# A minibinder against a Paenibacillus Hpt domain, mutation by mutation

We start from a minibinder of 90 residues that lays its first two helices against a helical surface of its target, an Hpt domain-containing protein from Paenibacillus.

Here is the starting design: DIVELFARVVNTAVEVESERLKELARKMFEFLADEALGGAEDPAVIERAKELAEEIAEEDYLPEGQEFVNELLEEFERRIEEAEEAAAAQ

And here is the target: MSKAERYRQIIEQTRVRFLHDATTKMHDLHQIFADYRQFDDPDPQAGSAVADRVHRHIHAIKGLALTLSYASIDELCGEMIHFILNDPPKIWKREYVEQLERYVHQLEQLLHEAAAAPPQQP

All the structures and binding outcomes we will discuss are computed, and none has been measured.

Let's walk along the binder. On helix 1, I2 and L5 rest against target R17, R8 hydrogen-bonds to target Q13, and V9 meets target I10. Further along, T12, E15 and V16 gather around target R6, with E15 forming a salt bridge. On helix 2, R20, L21, L24 and M28 cover a patch that includes target Y7, I11, T14 and L68. Beyond them, F31 lies against target K25, A60 and L64, and E35 pairs with that same lysine.

We compare each design with the best so far, which I'll call the parent.

## I2P

With I2P, predicted affinity is lower than the parent's. The isoleucine sits at the beginning of helix 1, against target R17, and with proline there the model cannot place the binder reliably. Arginine has a stretch of hydrocarbon below its charged tip, and proline may be too compact to cover it as isoleucine does.

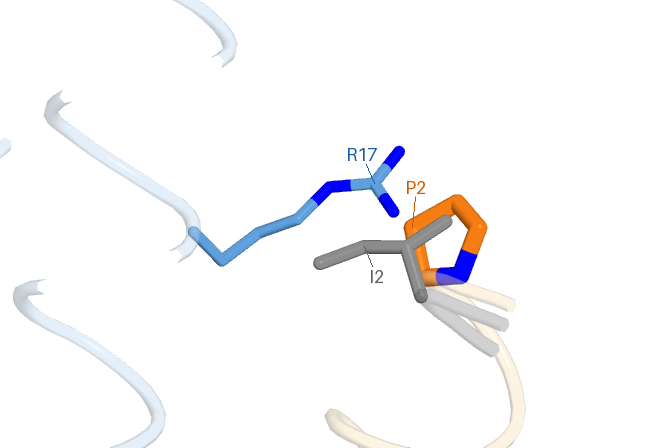
The I2P mutation beside target R17, with the old side chain in gray, the new one in orange and the target in blue. Only one of the repeated predictions is pictured each time, with dashes for its possible hydrogen bonds; a bond that most other predictions lack is treated as absent in the text.

## L5I + E15L

The design carrying L5I + E15L underperforms in silico. In the parent, L5 leans on target R17 and E15 forms a salt bridge with target R6; the mutant has no dependable pose. Leucine cannot keep that charge pair, and isoleucine branches closer to the backbone than the residue it replaces. Either mutation could be responsible.

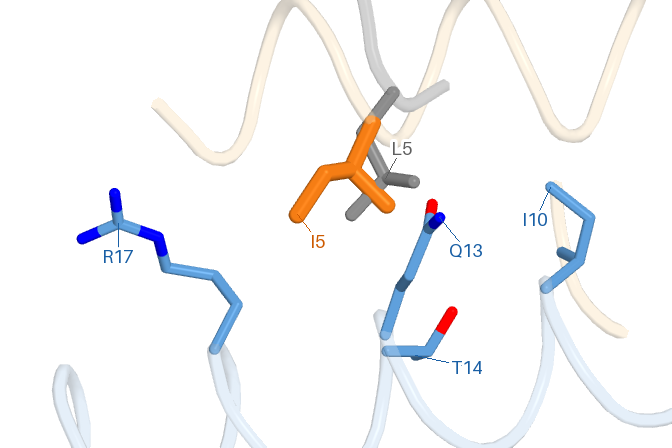
The L5I mutation among target I10, Q13, T14 and R17.

## L5A

L5A makes the design much less likely to bind, by the model. Where leucine reaches target R17, alanine offers just a methyl group, and the binder's placement becomes uncertain. Alanine is very comfortable in a helix, so I read this as a loss of packing surface more than a problem with the fold.

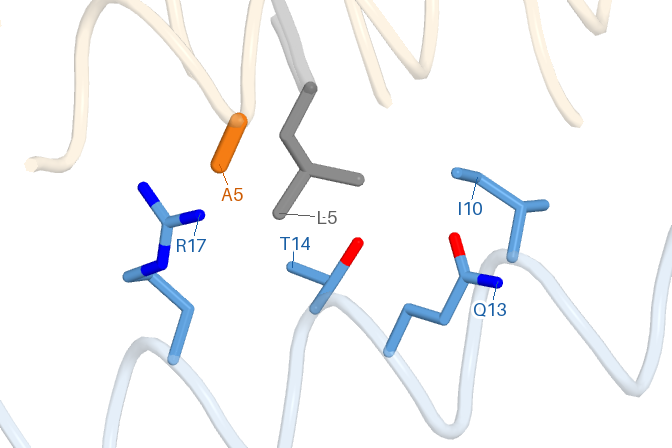
Binder position 5 with L5A, alongside target I10, Q13, T14 and R17.

## L21F

Now take L21F, on helix 2: predicted affinity decreases sharply. The parent's leucine nestles among target Y7, I10 and I11, while the mutant yields no trustworthy arrangement. Phenylalanine is hydrophobic too, which suggests that shape matters here, and that a broad, rigid ring fits this site poorly.

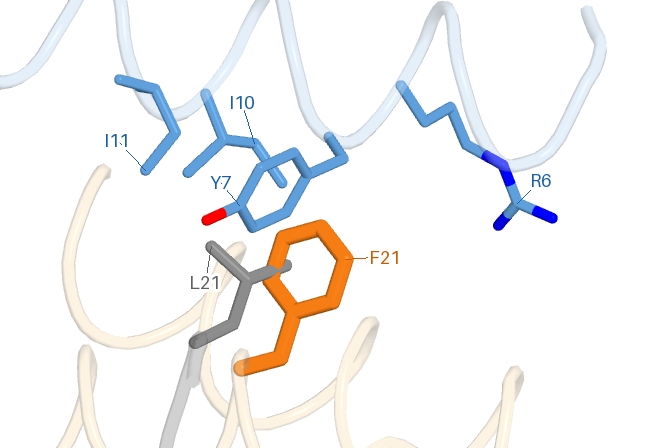
The L21F mutation with target R6, Y7, I10 and I11.

## L21F + K27T

L21F + K27T is predicted to be very damaging. The design gives up the leucine that fits against target Y7, I10 and I11, along with a lysine that only grazes target G63, L64 and T67. Its own contacts cannot be assigned. L21F alone is enough for a large loss, so all we learn about K27T is that it provides no rescue.

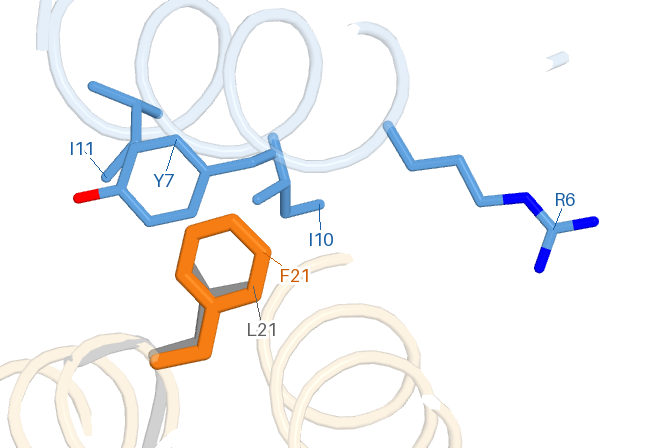
L21F near target R6, Y7, I10 and I11, with the mutant laid onto the parent's pose.

## L21D

For L21D, predicted affinity is far lower. A short, negatively charged side chain replaces the leucine facing target Y7, I10 and I11, and the model settles on no clear binding mode. Taking a carboxylate out of water is costly, and these neighbors probably offer little in return.

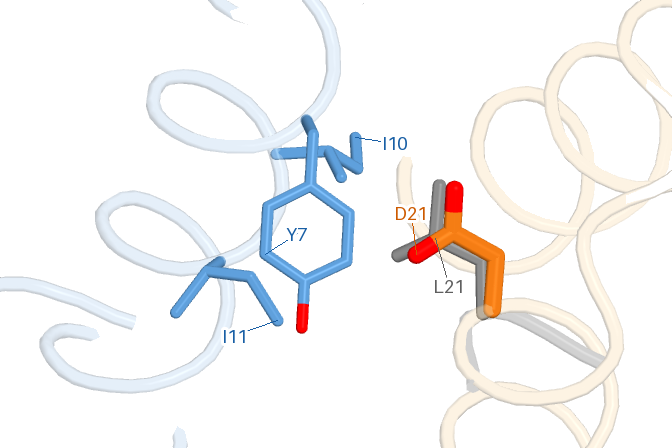
L21D superimposed on the parent's pose, next to target Y7, I10 and I11.

## V9Q

Back on helix 1, V9Q leaves the design less likely to bind, by the model. Valine makes a compact hydrophobic contact with target I10. We have no reliable picture of the glutamine, but a longer side chain ending in a polar amide is plausibly a poorer partner for isoleucine.

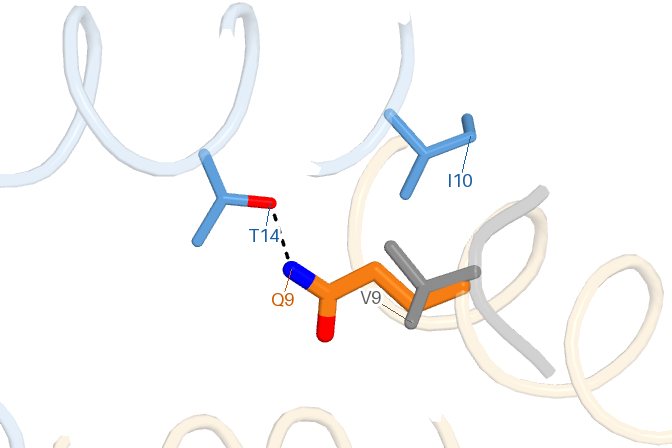
The V9Q mutation opposite target I10 and T14.

## L21Q

The L21Q design underperforms by a wide margin in silico. Glutamine brings an uncharged but polar group to the position facing target Y7, I10 and I11, and the pose is again uncertain. Taken with phenylalanine and aspartate, this suggests that the site needs both the nonpolar character and the shape of leucine.

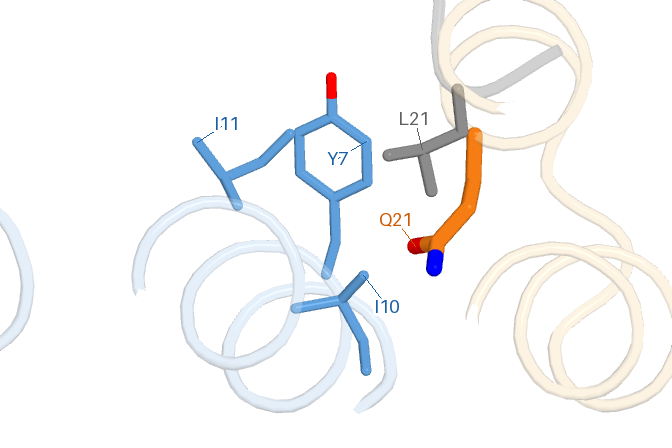
The L21Q mutation facing target Y7, I10 and I11.

## L24N

One helical turn along, L24N is predicted to be strongly damaging. Leucine here lies against target T14, T67 and L68, while the asparagine design cannot be positioned with confidence. Remember that threonine carries a methyl group as well as a hydroxyl. This patch is probably greasier than it sounds, and poorly served by a small amide.

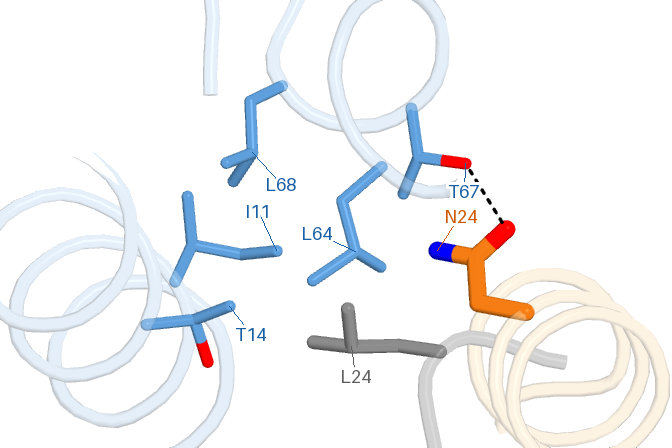
L24N surrounded by target I11, T14, L64, T67 and L68.

## G38D

With G38D, predicted affinity increases greatly. The glycine, in the loop after helix 2, hardly reaches target R56. Aspartate rests against that arginine and forms a salt bridge with it. Elsewhere, binder R8 loses its hydrogen bond to target Q13, but the new charge pair appears to outweigh that. This design becomes the parent, so G38D carries forward.

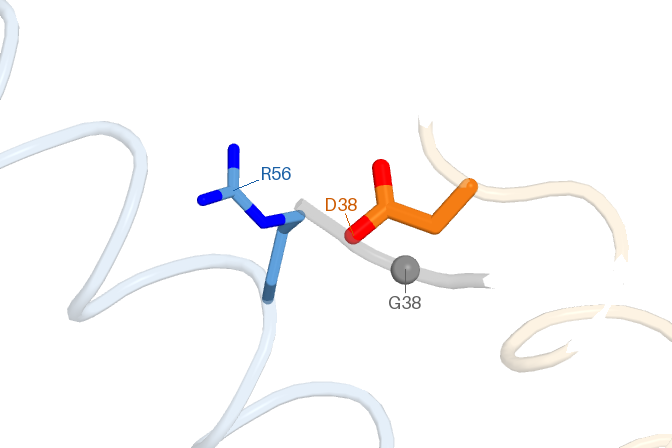
The G38D mutation next to target R56.

## I2M

On this parent, I2M lowers predicted affinity. Methionine lies against target R17 just as isoleucine does, and binder F31 even gains a contact with target K25 relative to the parent. The contacts don't explain the loss, and we keep isoleucine.

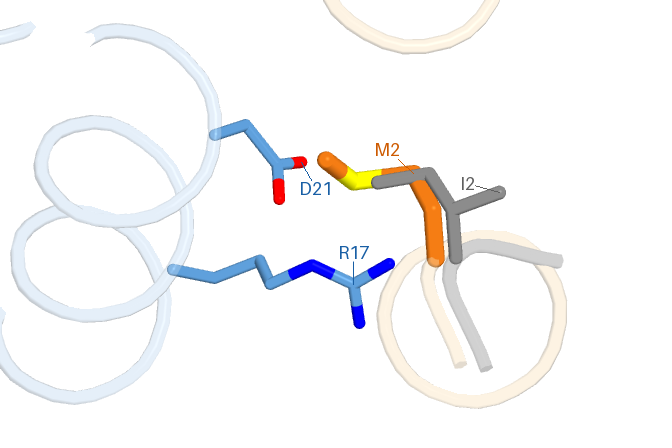
The I2M mutation with target R17 and D21.

## R20L + L24N

By the model, R20L + L24N is far less likely to bind. The parent's R20 rests on target Y7 and hydrogen-bonds to target S69, while L24 covers target T14, T67 and L68. No convincing pose emerges for the mutant. A leucine side chain cannot make that hydrogen bond, but L24N is very damaging by itself in the starting design, so we can't say what R20L contributes.

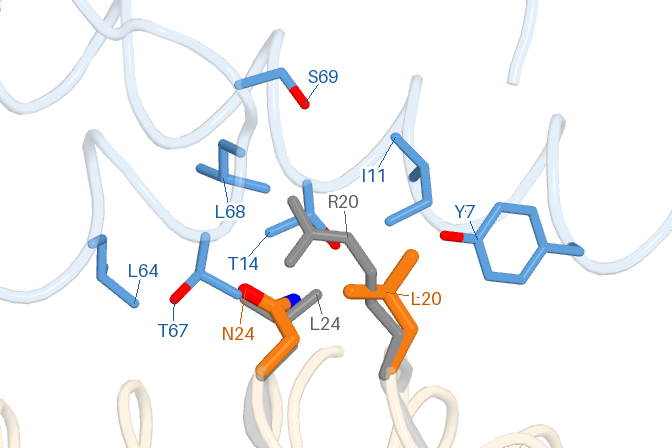
R20L + L24N laid onto the parent's pose, with target Y7, T14, T67, L68 and S69 among the residues drawn.

## K27R

K27R brings a large decrease in predicted affinity. Arginine, like the lysine before it, only brushes target G63, L64 and T67. Some distance away, the salt bridge between binder E17 and target K3 disappears. That could reflect a shift in how the binder sits, though the local contacts don't account for so large an effect.

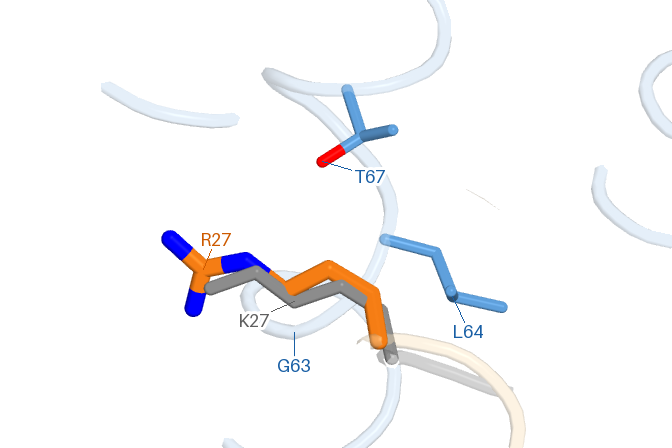
The K27R mutation alongside target G63, L64 and T67.

## R8S

The R8S design outperforms its parent in silico. Recall that R8 has already lost its hydrogen bond, and now merely skims target I10 and Q13. Serine makes only a glancing contact with I10, so no new interaction explains the gain. Perhaps it helps to remove a long, underused positive side chain near an arginine-rich target helix. The parent is now R8S + G38D.

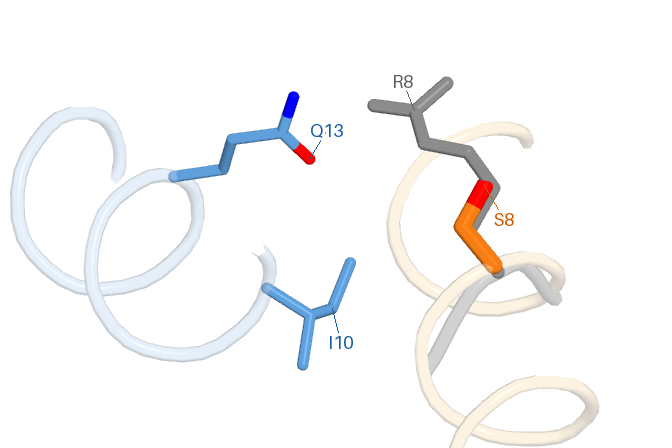
The R8S mutation near target I10 and Q13.

## E23Y + E35W

Predicted affinity is lower for E23Y + E35W. At binder position 23, a glutamate with no lasting target contact becomes a tyrosine that lies against target T67. At position 35, the salt bridge to target K25 is lost, and tryptophan finds no regular partner. The charge pair may be worth more than the added packing, although neither mutation is tested alone.

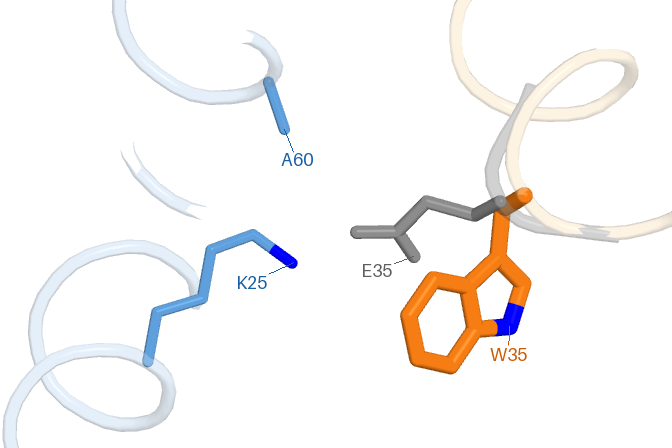
The E35W mutation with target K25 and A60.

## S8L + E23T

Together, S8L + E23T are predicted to be highly damaging. Leucine at position 8 now presses against target I10, while position 23 has no persistent target contact as either glutamate or threonine. So a design can gain a hydrophobic contact and still lose. Threonine may weaken helix 2, or leucine may disturb the seating of helix 1, but the contacts don't settle it.

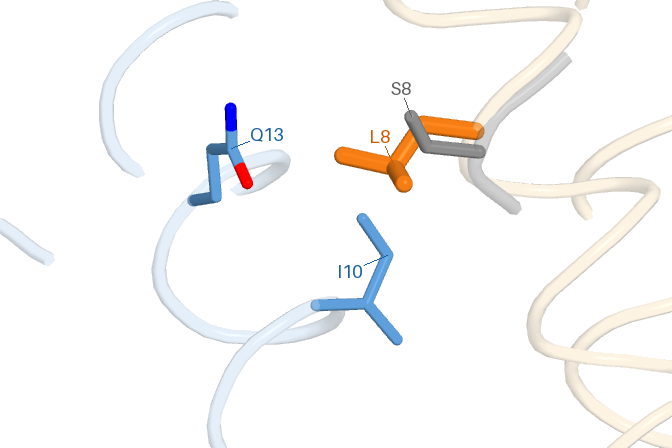
The S8L mutation beside target I10 and Q13.

## K27R + F31N

With K27R + F31N, predicted affinity is much higher. Where lysine scarcely meets the target, R27 hydrogen-bonds to the backbone of target G63. At position 31, the ring that covers target K25, A60 and L64 gives way to an asparagine that sits against A60 and hydrogen-bonds to its backbone. Binder R20 also gains contact with target T67.

Notice that K27R is very damaging on an earlier parent, with F31 present. Positions 27 and 31 are about one helical turn apart, so the smaller asparagine may give arginine room to reach the target backbone. That is an inference, and since F31N is never tested alone, the credit belongs to the pair. We keep both.

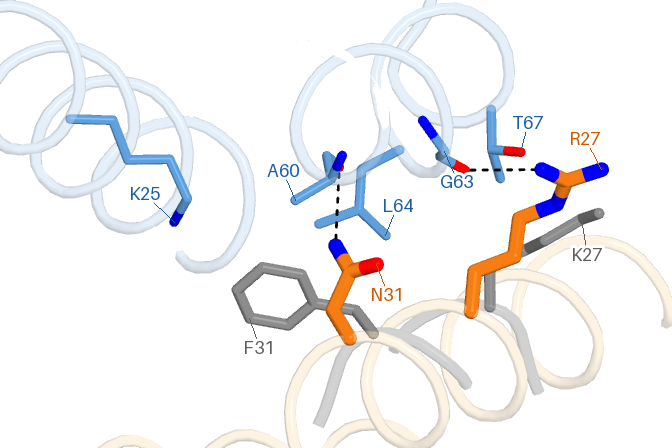
K27R + F31N with target K25, A60, G63, L64 and T67.

## R8S + K27R + F31N + G38D

The best design of the series carries R8S + K27R + F31N + G38D. Its predicted affinity is far higher than that of the start, and its interface is modelled with confidence.

Here is its sequence: DIVELFASVVNTAVEVESERLKELARRMFENLADEALDGAEDPAVIERAKELAEEIAEEDYLPEGQEFVNELLEEFERRIEEAEEAAAAQ

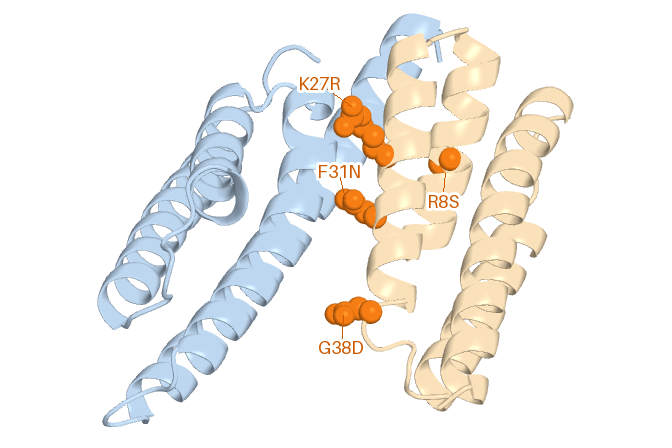
The whole final complex, with the target in pale blue, the binder in pale orange and the side chains that differ from the start as orange spheres.

So what does this target want from a binder? At the center, the predictions favor aliphatic side chains: L21 against target Y7, I10 and I11, and L24 against target T14, T67 and L68. On helix 1, they favor V9 on target I10, and I2 and L5 along target R17.

Around that center, they favor acidic residues facing the target's basic ones. The clearest case is D38 with target R56. E15 with target R6 and E35 with target K25 fit the pattern, though each is changed only alongside another mutation. Serine is preferred to arginine at position 8, and R27 with N31 is favored as a pair, hydrogen-bonding to the backbone at the target's small residues G63 and A60.

The predictions argue against polar replacements at binder positions 9, 21 and 24, phenylalanine at 21, alanine at 5, and proline or methionine at 2. They also caution against installing R27 while F31 remains, so judge each side chain together with its neighbors.